A nanobody against a Staphylococcaceae acetyltransferase

The starting design is a 124-residue nanobody that lays its CDR3 alongside the N-terminal strand of an acetyltransferase from Staphylococcaceae. Every structure and binding effect described here is computed, and none has been measured.

Target: MLPDSTIYVYYADNQIIGFAGLYEQYIAGIFITDNYRNKGRGRLILERLKTDYSVLNLHVYEKNEGATRFYTKHHFEIRSKEFEEATQEYEYLMEWSSN

Starting design: QVQLQESGGGLVQPGSSLRLSCAASGFTPNVDSMHWVRQAPGKGPEWVSSINLYSGDTNYATSVKGRFSISRDNPSKTLYLQMNSLRPEDSAVYYCAAREVIPDPDLIIIRFYRGQGTQVTVSS

Numbering runs sequentially along each chain, with no antibody scheme. The binder's Asp106, Ile108, Ile110 and Phe112 pair backbone to backbone with the target's Tyr11, Val9, Ile7, Ser5 and Asp4. Between them, Leu107, Ile109 and Arg111 rest on target Tyr10, Tyr8 and Thr6 respectively, while Tyr113 covers the target's N-terminus. Salt bridges join binder Asp104, Arg111 and Arg114 to target Arg48, Asp52 and Asp4. Every swap lies in the binder's CDR3 and is judged against the parent, the best design so far.

For binding to the target, is Ile109→Leu an upgrade or a downgrade? A predicted downgrade. Isoleucine lies against target Tyr8, whereas the leucine design cannot be placed reliably. Both are hydrophobic and equal in size, so the position of the branch may matter.

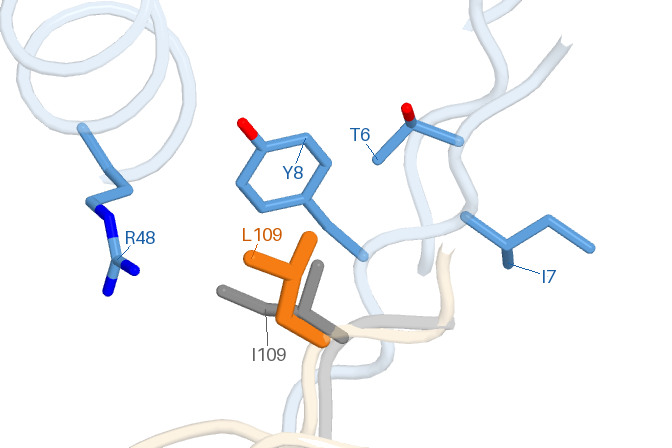
Ile109→Leu near target Tyr8 and Arg48, with the old side chain gray, the new one orange and target residues blue. The close-ups each come from a single predicted structure, whose polar contacts are dashed; the discussion ignores those that don't recur across predictions.

Does Ile108→Lys bind less or more avidly than the parent? Less avidly, by prediction. Isoleucine pairs with target Val9 and leans on Tyr11; with lysine, no dependable pose emerges. A flexible, charged chain is probably a poor substitute against that ring.

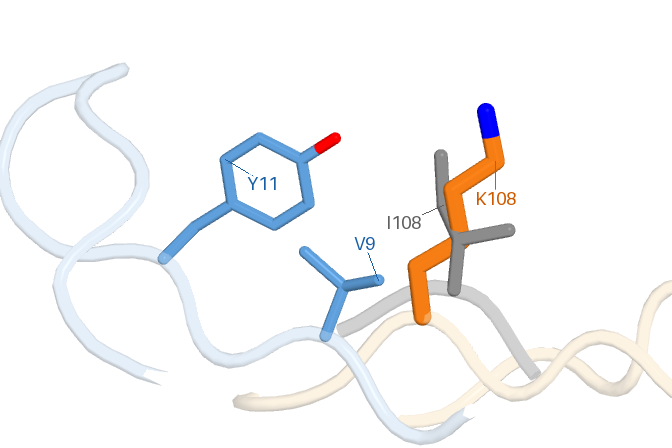
Ile108→Lys beside target Val9 and Tyr11.

What does Tyr113→Phe do to binding? It is predicted to reduce it. Tyrosine covers target Met1, Leu2 and Pro3. Only its hydroxyl is removed, but the new pose is too uncertain to show why that matters.

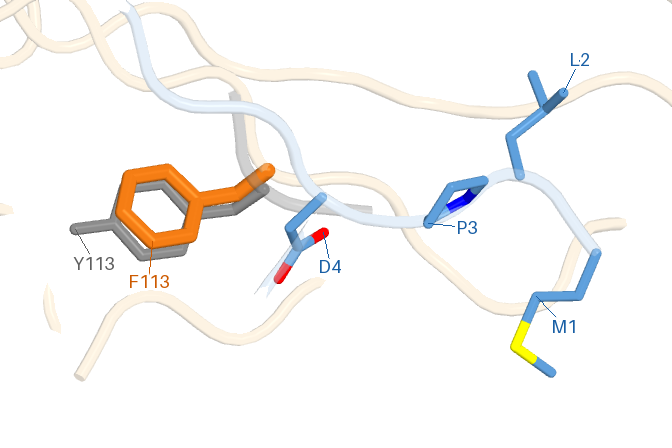
Tyr113→Phe beside target Met1 through Asp4.

Is Asp106→Asn harmful or helpful? Helpful, the prediction suggests, and this design becomes the parent. The backbone bond to target Tyr11 stays, and binder Leu107 gains contact with target Arg48. The shape hardly changes, so shedding the negative charge may be the benefit.

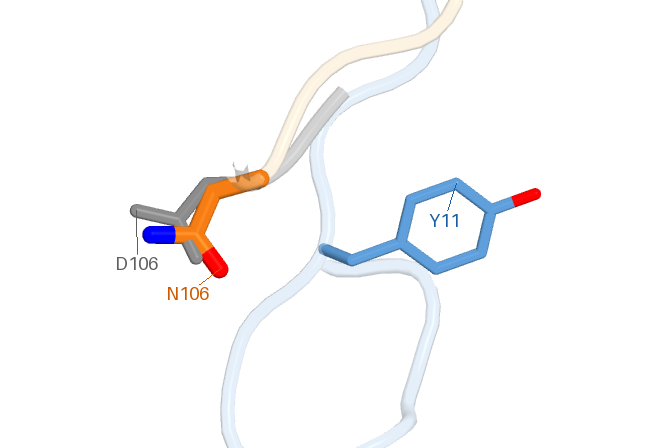
Asp106→Asn beside target Tyr11.

Would one expect Tyr113→Val to bind less well than the parent? Yes, weaker binding is expected. Valine gives up target Met1 through Pro3 and only grazes Asp4. Binder Tyr95 and Arg114 pick up target Leu2, but Arg111 leaves target Pro3 and Phe112 loses its backbone bond to Asp4. Valine seems too short to cover this end.

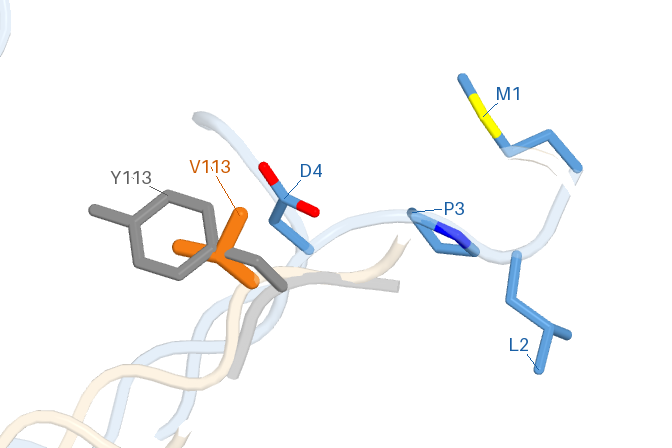
Tyr113→Val beside target Met1 through Asp4.

Is Leu107→Ser an upgrade or a downgrade? A large predicted downgrade. Leucine spans target Tyr8, Tyr10 and Arg48, while serine reaches only Tyr10. A small polar group presumably leaves much of that aromatic patch uncovered.

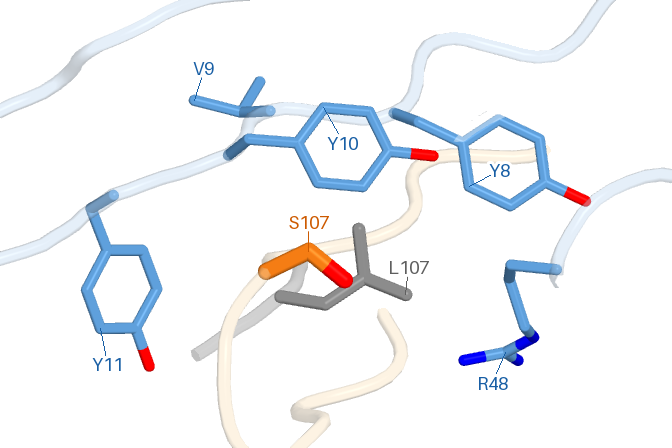
Leu107→Ser among target Tyr8, Tyr10 and Arg48.

Can you tell whether Arg111→Lys binds less or more avidly? Less avidly, as modelled. Arginine touches target Pro3 and Thr6, and lysine keeps only Thr6. Binder Tyr113 also slips off target Met1 and Leu2, and Phe112 loses its bond to Asp4, although Tyr95 and Arg114 gain contacts. With the charge preserved, arginine's reach and flat tip are the likely advantage.

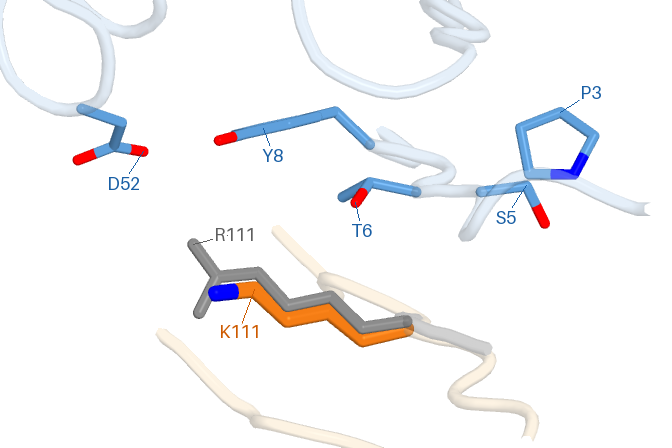
Arg111→Lys near target Pro3, Thr6 and Asp52.

How would you sum up the effect of Ile109→Gln? Greatly reduced binding is predicted. Glutamine still lies against target Tyr8 and even adds hydrogen bonds to Tyr8 and Asp52, so the contacts alone do not explain it. Those bonds may fail to repay the cost of taking an amide out of water.

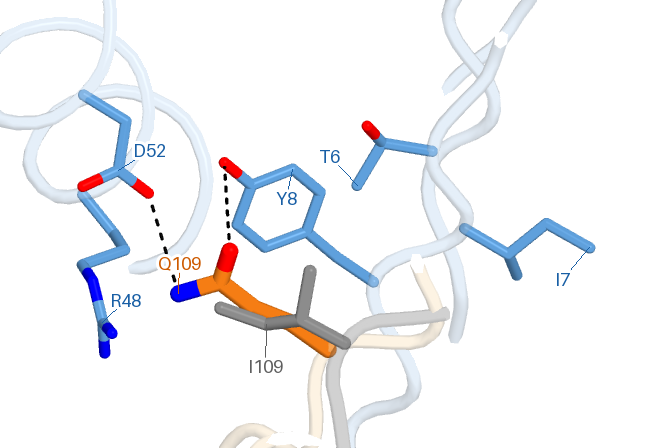
Ile109→Gln near target Tyr8, Arg48 and Asp52.

Is Asn106→Ile harmful or helpful? Harmful, by prediction. The backbone bond to target Tyr11 holds and isoleucine adds contact with Tyr10, but binder Leu107 loses target Tyr8. Bulk here may disturb the neighbouring leucine.

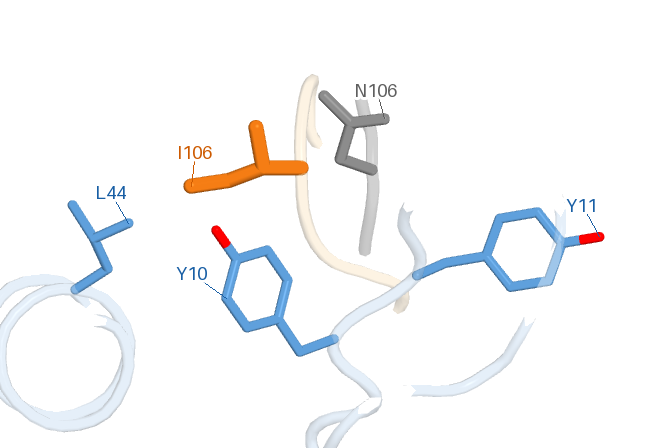
Asn106→Ile near target Tyr10, Tyr11 and Leu44.

Should we anticipate that Ile109→Asp binds less well than the parent? Yes, far weaker binding is predicted. Isoleucine's seat on target Tyr8 gives way to an arrangement too uncertain to read. A carboxylate probably suits neither that ring nor the nearby target Asp52.

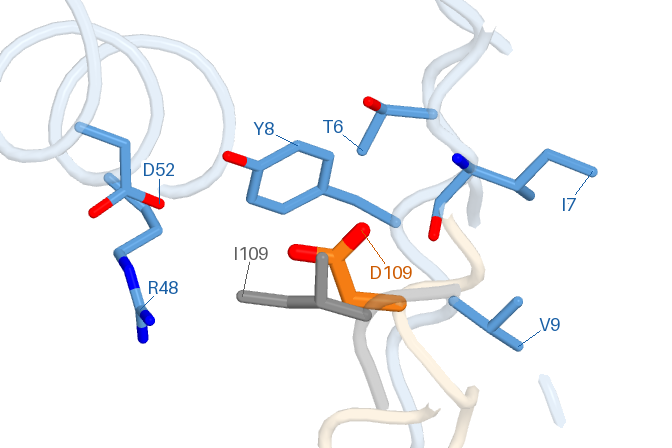
Ile109→Asp, overlaid on the parent's pose, near target Tyr8, Arg48 and Asp52.

Is Ile110→Tyr a step up or a step down for binding? A predicted step down. The backbone bond to target Ile7 remains and the ring reaches Val9, but binder Tyr113 loses target Leu2. The larger residue may shift the strand at the expense of packing farther along.

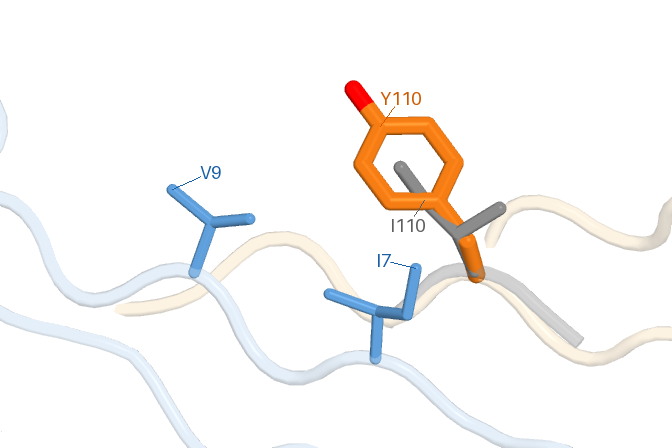
Ile110→Tyr beside target Ile7 and Val9.

Does Ile110→Leu bind less or more avidly than the parent? Less avidly, as computed. Pairing with target Ile7 persists and binder Ile109 gains target Arg48, yet Leu107 loses target Tyr8 and Tyr113 loses Met1 and Leu2. Moving a branch appears to unsettle both ends of the strand.

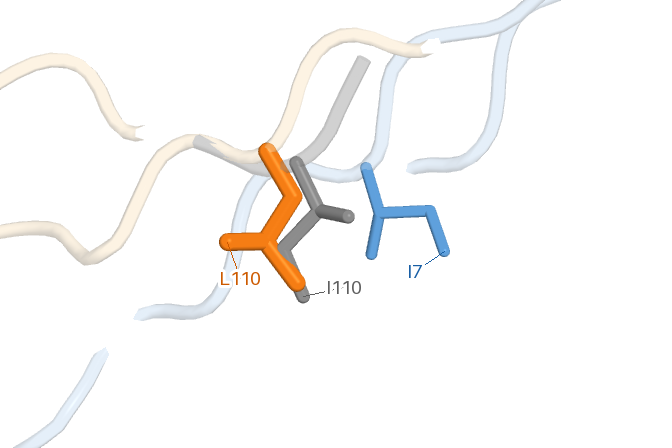
Ile110→Leu beside target Ile7.

What follows from Tyr113→Phe now that the parent carries Asn106? Reduced binding is predicted. The ring leaves target Met1 through Pro3 and merely brushes Asp4. As with valine, binder Arg114 gains contacts while Arg111 and Phe112 lose some. The hydroxyl may help seat the ring, though no hydrogen bond to it is evident.

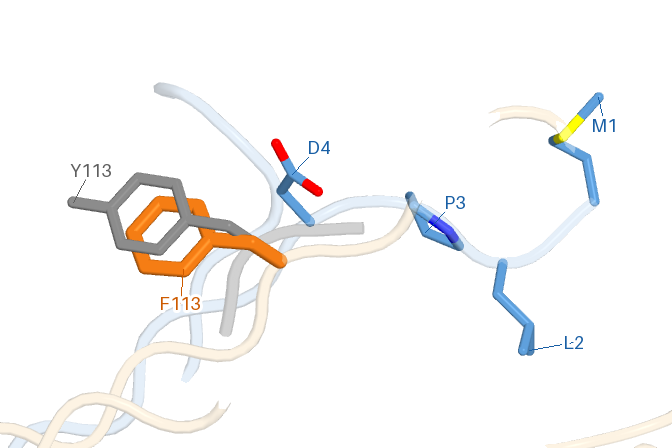
Tyr113→Phe near target Met1, Leu2, Pro3 and Asp4.

Does Ile110→Met harm or help? It harms predicted binding. Methionine keeps the backbone bond to target Ile7, and both it and binder Phe112 now press against that residue, but Leu107 loses target Tyr8. The extra packing apparently does not make up for what isoleucine provides.

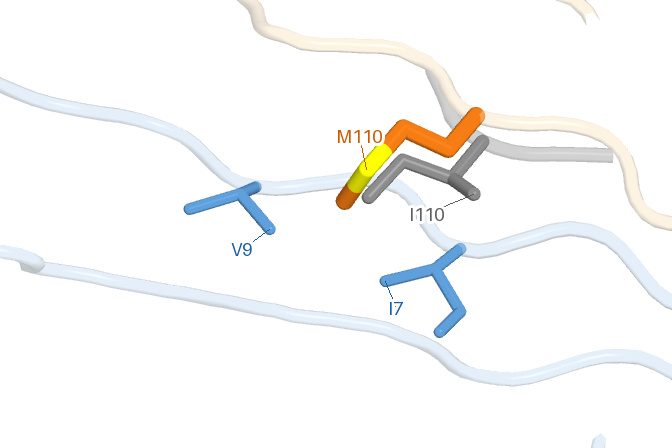
Ile110→Met beside target Ile7 and Val9.

Would one expect Ile110→Thr to bind less well than the parent? Yes, much weaker binding is expected. The bond to target Ile7 is unchanged, and the contacts offer no explanation. Threonine is β-branched like isoleucine but smaller and polar, which suggests that branching alone is not enough.

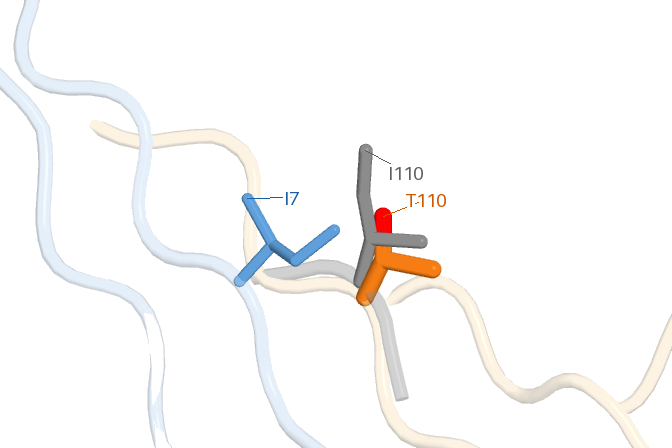
Ile110→Thr beside target Ile7.

Is Phe112→Gly an upgrade or a downgrade? A computed downgrade. The backbone bonds to target Asp4 and Ser5 survive, but binder Tyr113 loses target Leu2. Glycine's flexibility may loosen this stretch of the strand.

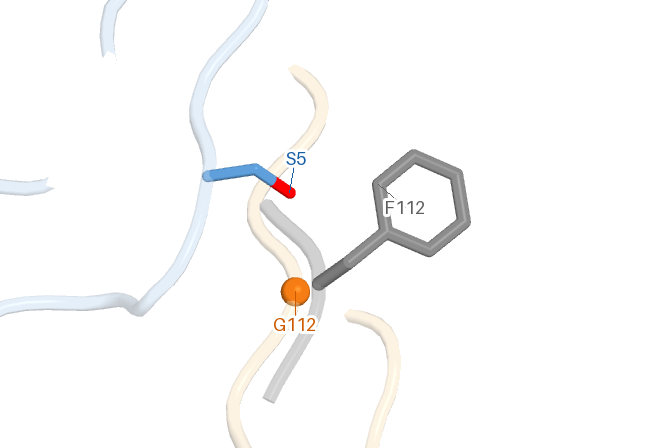
Phe112→Gly beside target Ser5.

Would you say Asn106→Gly binds less or more avidly? More avidly, by prediction, and it becomes the parent. The bond to target Tyr11 stays while binder Tyr113 loses target Met1, so the contacts do not account for the gain. Glycine may let the loop turn into the strand with less strain.

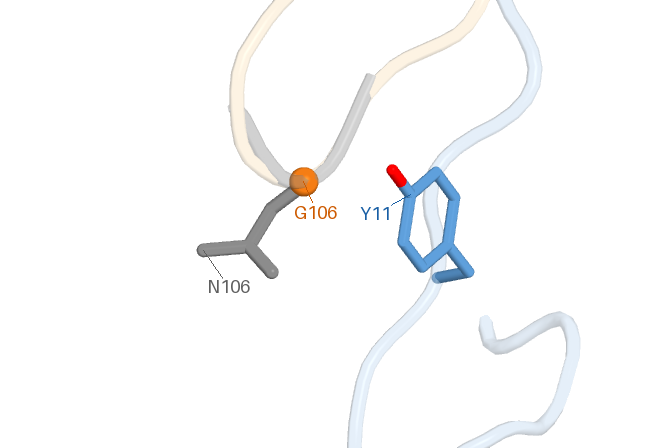
Asn106→Gly beside target Tyr11.

What is the consequence of Asp104→Glu? Enhanced binding is predicted, and the swap is carried forward with Gly106. Glutamate retains the salt bridge to target Arg48 and adds a backbone hydrogen bond with Tyr11, though binder Leu107 loses Arg48. The longer side chain plausibly lets the loop settle while keeping the charges paired.

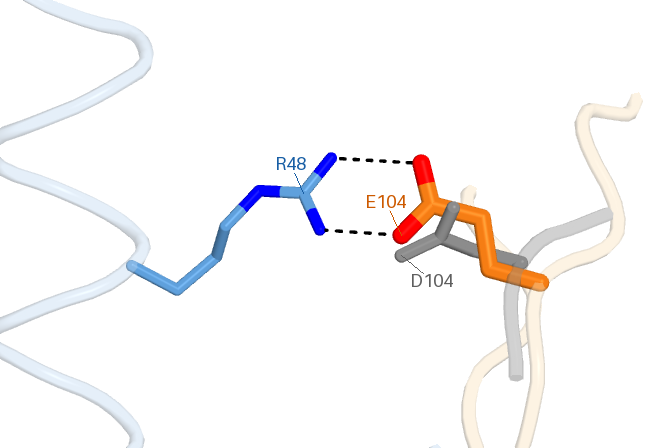
Asp104→Glu beside target Arg48.

Is Leu107→Val harmful or helpful? Harmful, the prediction suggests. In this parent, leucine touches target Tyr8, Val9 and Tyr10; valine keeps the tyrosines but misses Val9. Reach seems to matter here along with hydrophobicity.

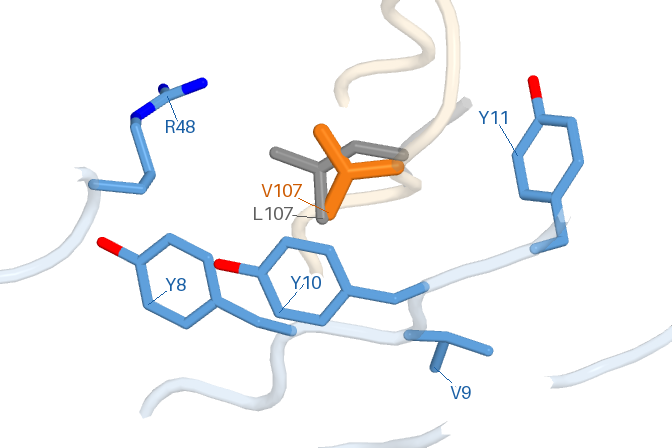
Leu107→Val near target Tyr8, Val9 and Tyr10.

The best design of the series is Asp104→Glu/Asp106→Gly, with predicted binding far better than the start's. Its interface is modelled with confidence, retains the strand pairing, and includes hydrogen bonds from framework Gln1 and Val2 to the backbone of target Met1.

Final design: QVQLQESGGGLVQPGSSLRLSCAASGFTPNVDSMHWVRQAPGKGPEWVSSINLYSGDTNYATSVKGRFSISRDNPSKTLYLQMNSLRPEDSAVYYCAAREVIPEPGLIIIRFYRGQGTQVTVSS

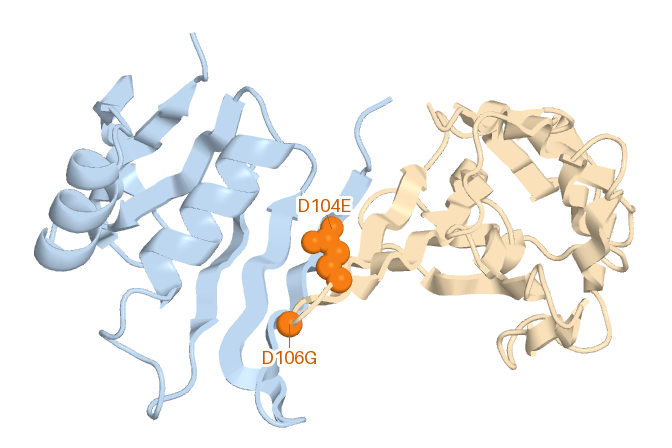
The whole final complex, with the target pale blue, the binder pale orange and Asp104→Glu/Asp106→Gly as orange spheres.

What, then, does this target want? The predictions favor a binder strand whose positions 106, 108, 110 and 112 pair with the target's backbone from Tyr11 to Asp4. Along it they favor hydrophobic side chains of particular shapes: leucine at 107 across target Tyr8 and Tyr10, isoleucines at 108 through 110, and phenylalanine over glycine at 112. Leading into the strand, they prefer glutamate at 104 facing target Arg48, and glycine at 106, with asparagine next best. Around the target's N-terminus they prefer binder Arg111 and Tyr113, supported by the salt bridge from Arg114, which is never varied, to target Asp4.

Above all, the predictions disfavor polar or charged replacements at 107, 109 and 110. They also count against lysine at 108, isoleucine or aspartate at 106, and even conservative swaps at 107, 109, 110, 111 and 113. An added contact is no assurance of better predicted binding, especially when existing packing is lost in exchange.